# Tuning a nanobody against a Phenylobacterium amino acid transporter

The target was an amino acid transporter from Phenylobacterium, or possibly one domain of it: MVKSAINADLAATLDLVAAGCAGLRDDWWVFGGAGMALAGAPGLSPPDVDLIVSERDAAQLIALWNAQLETGGASPLFRSKIFAKADIGPLPVEIMAGFEVREPHGWSPVWPSTRQAVERPGGTLFIPTPAEQAQICRRFGRPKDLARLPALEALI

The starting binder was a 115-residue nanobody (VHH): QLQLVESGGGLVQAGGSMRLSCAASRNIAESDMGWHRQAPGKQRELVAKIDVDVTNYADSVKGRFTISRDNTKNTVYLQMNSLKVEDTAVYYCAAHYGMMGHKYWGQGTQVTVSS

A model of the two together, with the target as the first chain:
Amino acid sequence: MVKSAINADLAATLDLVAAGCAGLRDDWWVFGGAGMALAGAPGLSPPDVDLIVSERDAAQLIALWNAQLETGGASPLFRSKIFAKADIGPLPVEIMAGFEVREPHGWSPVWPSTRQAVERPGGTLFIPTPAEQAQICRRFGRPKDLARLPALEALI
Amino acid sequence: QLQLVESGGGLVQAGGSMRLSCAASRNIAESDMGWHRQAPGKQRELVAKIDVDVTNYADSVKGRFTISRDNTKNTVYLQMNSLKVEDTAVYYCAAHYGMMGHKYWGQGTQVTVSS
Repeated sequence: MVKSAINADLAATLDLVAAGCAGLRDDWWVFGGAGMALAGAPGLSPPDVDLIVSERDAAQLIALWNAQLETGGASPLFRSKIFAKADIGPLPVEIMAGFEVREPHGWSPVWPSTRQAVERPGGTLFIPTPAEQAQICRRFGRPKDLARLPALEALI
Repeated sequence: QLQLVESGGGLVQAGGSMRLSCAASRNIAESDMGWHRQAPGKQRELVAKIDVDVTNYADSVKGRFTISRDNTKNTVYLQMNSLKVEDTAVYYCAAHYGMMGHKYWGQGTQVTVSS
């Protein structure tokens, strides 16, 4: 198993996220490529930091970071009740509440059932376990999600 | 925030080849990238797309055009071979960037195929 360093832009952004999220009231996660890098998956260079939060915590982060609420940002595969973008560091931060994925029987929530802490200089971050992140990749099923499975499965 | 800048267009004779480039201002390794084209008086149409290493092509260009990506340069290419006059169009680079797939467009590059 090869461990990789989190690059400087991701590291700086994650430390700012940790600081801003310290006062949130509900469970929250870093997920997507940044969440996989925090879990120790090598070879990732995520272009942004994705956050799953509650609706009330999304409102708090939008106010704190002066985030831009996005409308009409649905895709065939994903939708979110709240979706906002913040420019607090080198990488953009995406804030999602009520985030869902399209499955055969309709839209299903993407709300992790596992939660592990990762300590950084800026504070504590939370991610789903590597096993749950792999499960989420299978649910999403895009070529980019499936390409991430070997690295995540090596961490289980 | 994502900027896409196309280059490589111009005038080419039928049967010739041309390579278009699309330089992105941010990491595109996890983006769904594509090329579209718009001929005068026609609707913009998808030409080719790539997600990781999975490619798709319009039937009209299959076997003649190849989309590729160099993630170290944040650049997407369209190799166009056996060009036909009907390939004349403005070619646009497009990306679905971020989790919700917000679509970004370049300003386009003209390709003119003469007989």

The site had a basic patch, a hydrophobic pocket and a proline-containing loop. At the patch, binder E30 (CDR1) paired with target R148 and binder D51 (CDR2) with target K144, while binder V52 and V54 leaned against target P143. In CDR3, binder M99 occupied the pocket formed by target F31, D50, F78, M96 and F99, with binder M100 alongside at target F78 and F83. On the loop, target S45 and P47 met binder N27 and Y97, respectively.

Residues are numbered sequentially along each chain, not by an antibody scheme. Nothing was measured in the lab: all structures and effects on binding are a model's predictions. Each trial edited the working design, meaning the best so far, and was compared with it.

## Trial 1: R26→M

R26→M in CDR1 was predicted to be neutral and was not kept. The arginine only grazed target P90 and P92, and the methionine made equally marginal contact with target P47 and L91. Neither side chain appeared to contribute much from the rim of the interface.

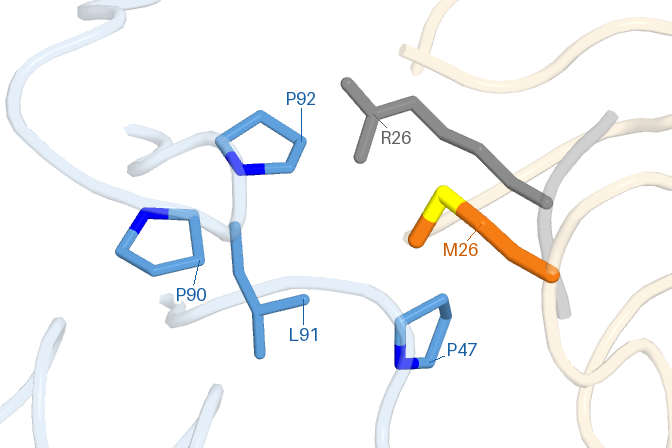
R26→M, with the old side chain in gray, the new one in orange, and target P47, P90, L91 and P92 in blue. Here and below, any dashes link polar atoms that lie close in one sampled model; the discussion ignores those that don't recur across predictions.

## Trial 2: M99→R

M99→R in CDR3 was predicted to impair binding, so methionine stayed. It had filled the pocket while its backbone hydrogen-bonded to target E94. The arginine variant could not be placed reliably. Burying a charge among mostly nonpolar residues was probably costly, even with target D50 nearby.

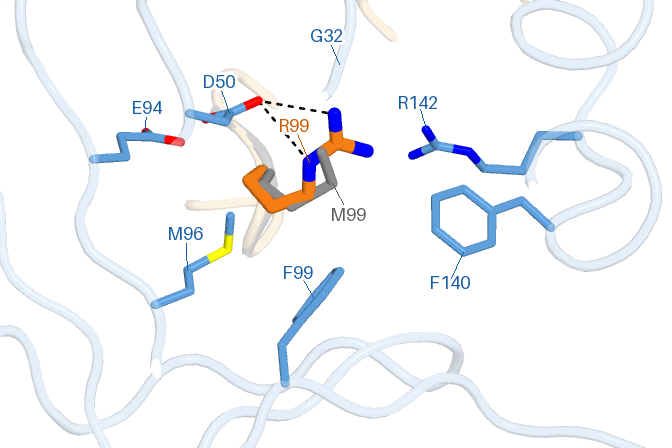
M99→R with target D50, E94, M96, F99, F140 and R142.

## Trial 3: D51→I

D51→I in CDR2 ranked far lower and was dropped. The aspartate had rested against target P143 and formed a salt bridge with target K144. No dependable binding geometry emerged for the variant, but isoleucine cannot pair with a lysine's charge, which is a likely explanation.

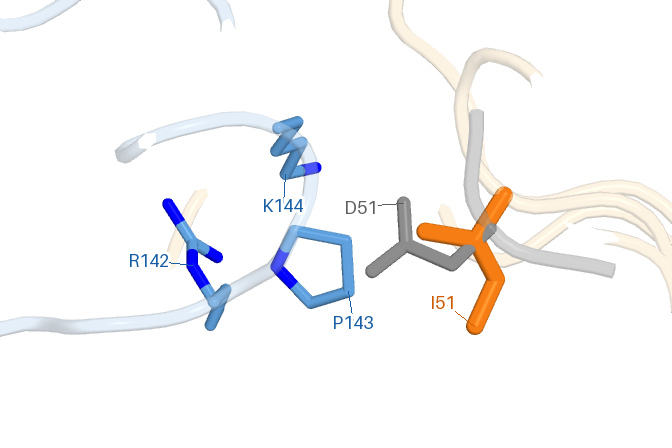
D51→I beside target R142, P143 and K144.

## Trial 4: D51→T

D51→T was predicted to be strongly deleterious, and aspartate was retained. Again, the modelled complex was too uncertain to interpret. Threonine is small and can hydrogen-bond, so the result suggests that polarity alone could not replace a negative charge opposite target K144.

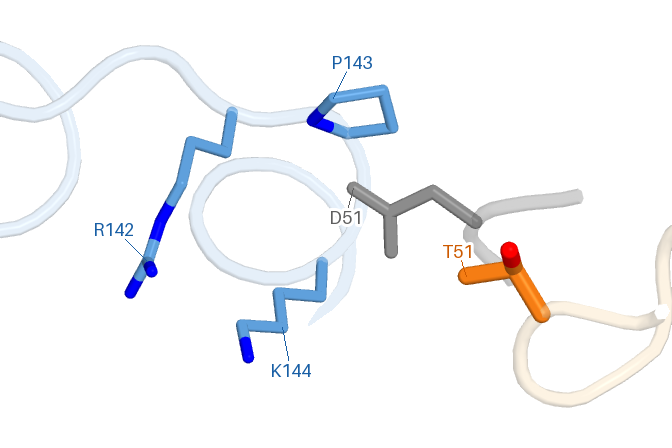
D51→T beside target R142, P143 and K144.

## Trial 5: D32→E

D32→E in CDR1 ranked about level with the working design and was not adopted. The aspartate only brushed target K144, and the longer glutamate found no stable partner. Elsewhere, binder H102 reached target F83 and binder Y104 hydrogen-bonded to target K85, while binder M99 lost touch with target F78.

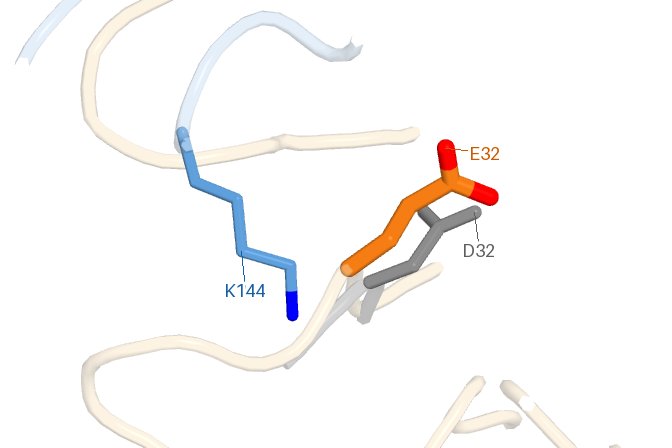
D32→E near target K144.

## Trial 6: M99→F

M99→F was predicted to improve binding and entered the working design. The phenylalanine kept methionine's contacts with target F31, D50, F78, M96 and F99 and also reached target G32, F140 and R142, though the backbone hydrogen bond to target E94 disappeared. A broad, rigid ring plausibly filled this aromatic pocket better than a slender, flexible chain.

Binder D32 also gained a salt bridge to target K144, while binder N27 and E30 lost hydrogen bonds, so the effect extended beyond the pocket.

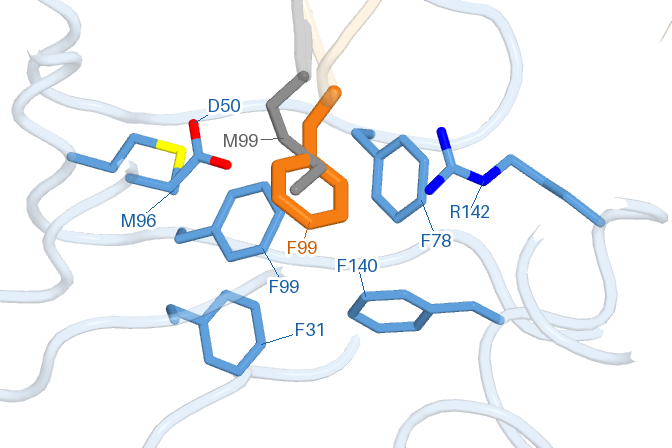
M99→F among target F31, D50, F78, M96, F99, F140 and R142.

## Trial 7: M100→S

M100→S in CDR3 was predicted to be neutral, leaving the working design unchanged. Methionine had stretched across target G73, F78, R79, S80, F83, M96 and F99. Of these, serine kept only F83, but it hydrogen-bonded to target E70 as binder H102 lost its own bond to that residue. Methionine's extensive contact was apparently worth less than it looked.

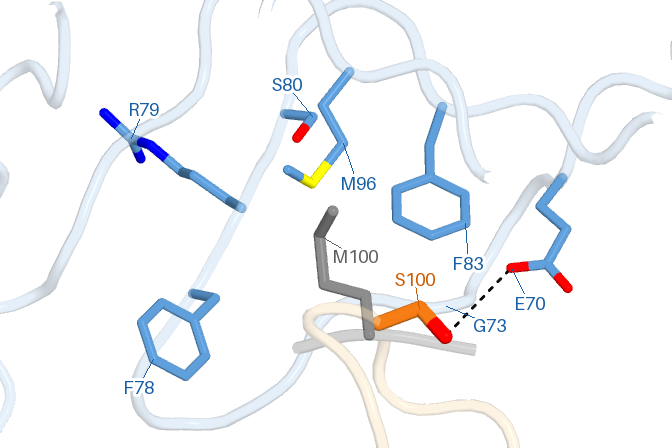
M100→S with target E70, G73, F78, F83 and M96.

## Trial 8: M100→I

M100→I underperformed in silico and was discarded. Isoleucine held on to target F78, M96 and F99 but lost target G73, R79, S80 and F83. The neighbouring backbone contacts changed too: binder G98 lost its hydrogen bond to target R142, while binder F99 gained bonds to target D48 and R142. Branching close to the backbone may have suited this loop less well than unbranched methionine or serine.

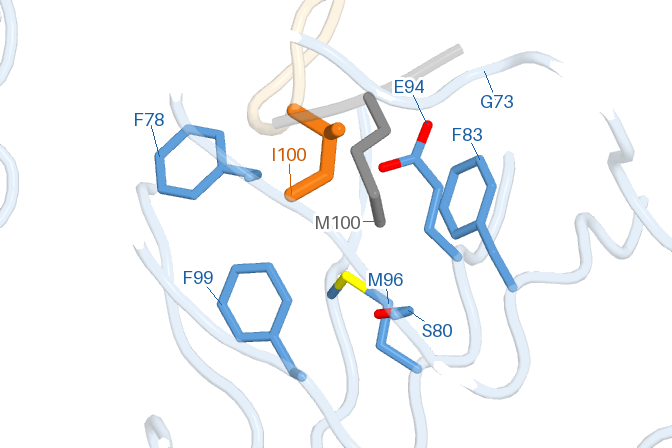
M100→I with target G73, F78, F83, M96 and F99.

## Trial 9: D32→E

D32→E, now alongside binder F99, ranked lower and was rejected. In this background the aspartate had a salt bridge to target K144, whereas glutamate made no lasting contact. Binder D51 also lost its bridge to that lysine. New hydrogen bonds from binder N27 and E30 apparently did not make up for the missing charge pairs.

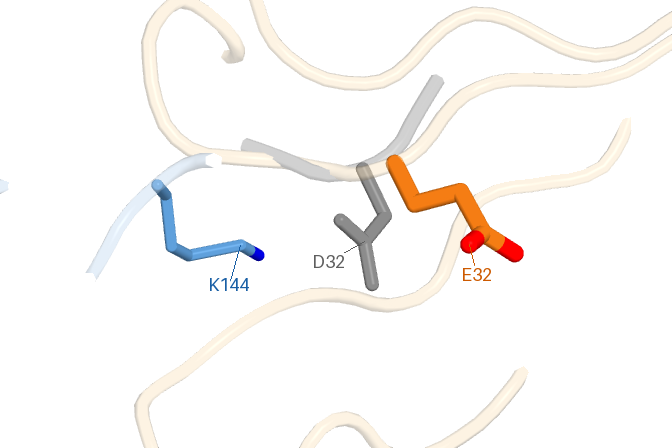
D32→E shown with target K144.

## Trial 10: M100→W

M100→W was predicted to impair binding severely and was not carried forward. Tryptophan touched the same target residues as methionine, so its own contacts did not explain the drop. Farther away, however, binder D32 and D51 both lost their salt bridges to target K144. Accommodating the bulky indole may have shifted the binder at the basic patch.

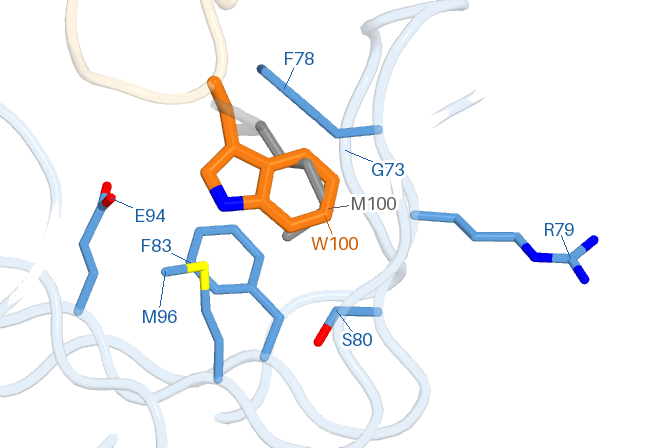
M100→W with target G73, F78, R79, S80, F83 and M96.

## Trial 11: S31→Y

S31→Y in CDR1 outperformed the working design in silico and was kept. Serine had no consistent partner, whereas tyrosine lay against target P47. Aromatic rings pair well with proline rings, which plausibly accounted for the gain. Along the same loop, binder E30 picked up target L44 and binder Y97 picked up target P46, although binder H102 and Y104 lost hydrogen bonds to target E70 and K85.

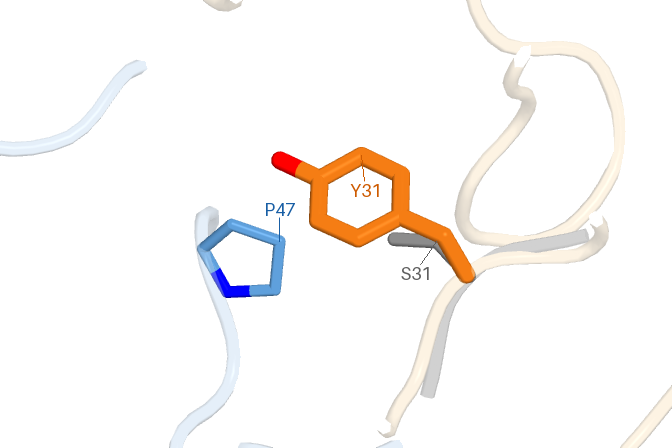
S31→Y next to target P47.

## Trial 12: D32→E

With binder Y31 and F99 in place, D32→E was predicted to be neutral, and aspartate stayed. The salt bridge to target K144 gave way to a glancing contact, but this time binder D51 kept its own bridge. Together with trials 5 and 9, this suggests that D51 was the more important partner for the lysine.

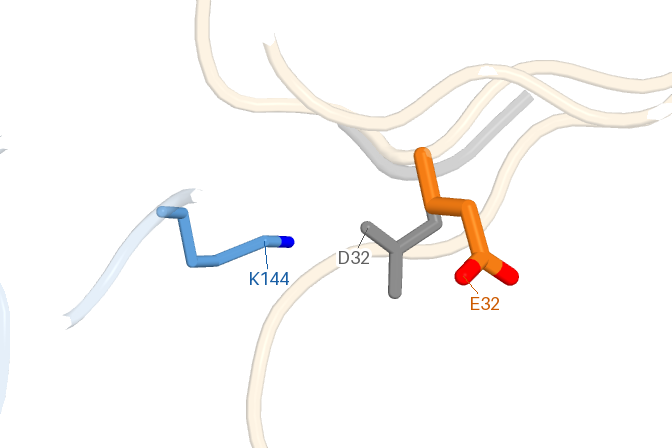
D32→E alongside target K144.

## Trial 13: R26→S

R26→S made no appreciable difference to the ranking and was set aside. Neither arginine nor serine engaged the target in a sustained way. As in trial 1, the position seemed indifferent to losing its charge.

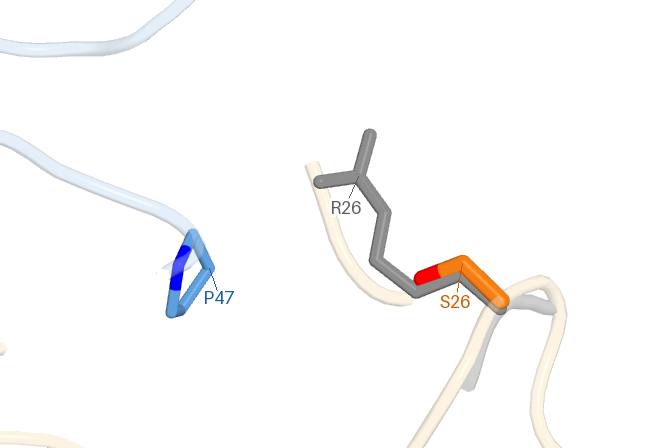
R26→S with target P47.

## Trial 14: E30→R

E30→R in CDR1 was predicted to be highly deleterious, so glutamate remained. It had contacted target L44 and S45, hydrogen-bonded to the S45 backbone and formed a salt bridge with target R148. The variant had no trustworthy placement. Reversing the charge presumably turned attraction to R148 into repulsion.

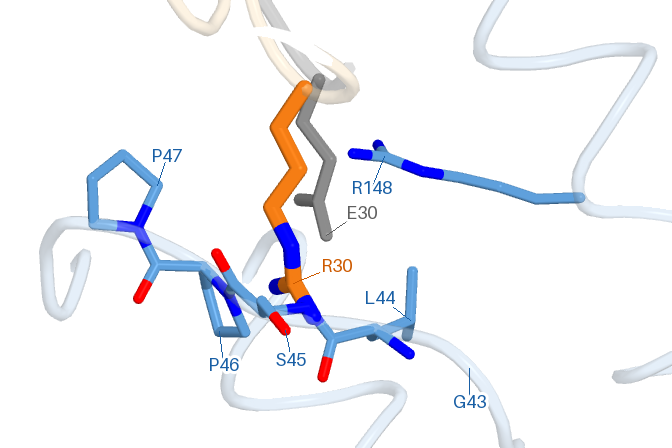
E30→R laid onto the earlier design's pose, with target L44, S45, P46, P47 and R148.

## Trial 15: M100→S

M100→S, now in the presence of binder Y31, was predicted to be beneficial and was adopted. Of methionine's contacts, serine again retained only target F83, but this time binder G101 formed a backbone-to-backbone hydrogen bond with target G73. Binder E30 traded target L44 for P47, and binder V52 and Y97 lost touch with target P143 and P46, respectively.

The small side chain may have let the backbones approach each other. Since the same edit was neutral in trial 7, its benefit appeared to depend on binder Y31, though the contacts did not show how.

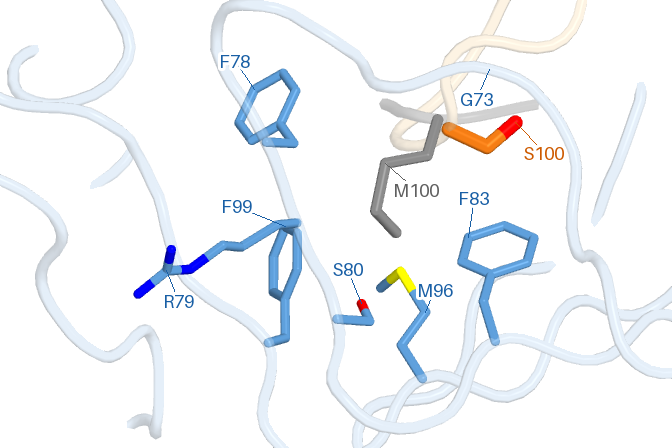
M100→S with target G73, F78, R79, S80, F83, M96 and F99.

## The final design and what the target wants

The best design carried S31→Y/M99→F/M100→S and ranked far higher than the start, with a confidently predicted interface: QLQLVESGGGLVQAGGSMRLSCAASRNIAEYDMGWHRQAPGKQRELVAKIDVDVTNYADSVKGRFTISRDNTKNTVYLQMNSLKVEDTAVYYCAAHYGFSGHKYWGQGTQVTVSS

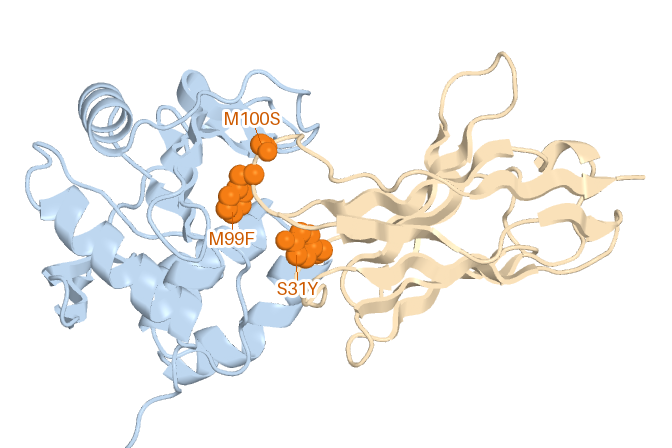
The final complex, with the target in pale blue, the binder in pale orange, and the side chains of S31→Y/M99→F/M100→S as orange spheres.

The predictions favor acidic side chains facing the basic patch, above all binder E30 opposite target R148 and binder D51 opposite target K144. Binder D32 plays a supporting role, and glutamate there offered no advantage. They also favor aromatic rings at binder position 99, where phenylalanine fills the hydrophobic pocket, and position 31, where tyrosine meets target P47. With those in place, a small serine is preferred at binder position 100.

On the binder, the predictions argue against arginine at 30 or 99, uncharged replacements at 51, and β-branched or very bulky residues at 100. Position 26 tolerated both replacements tried and appears to matter little.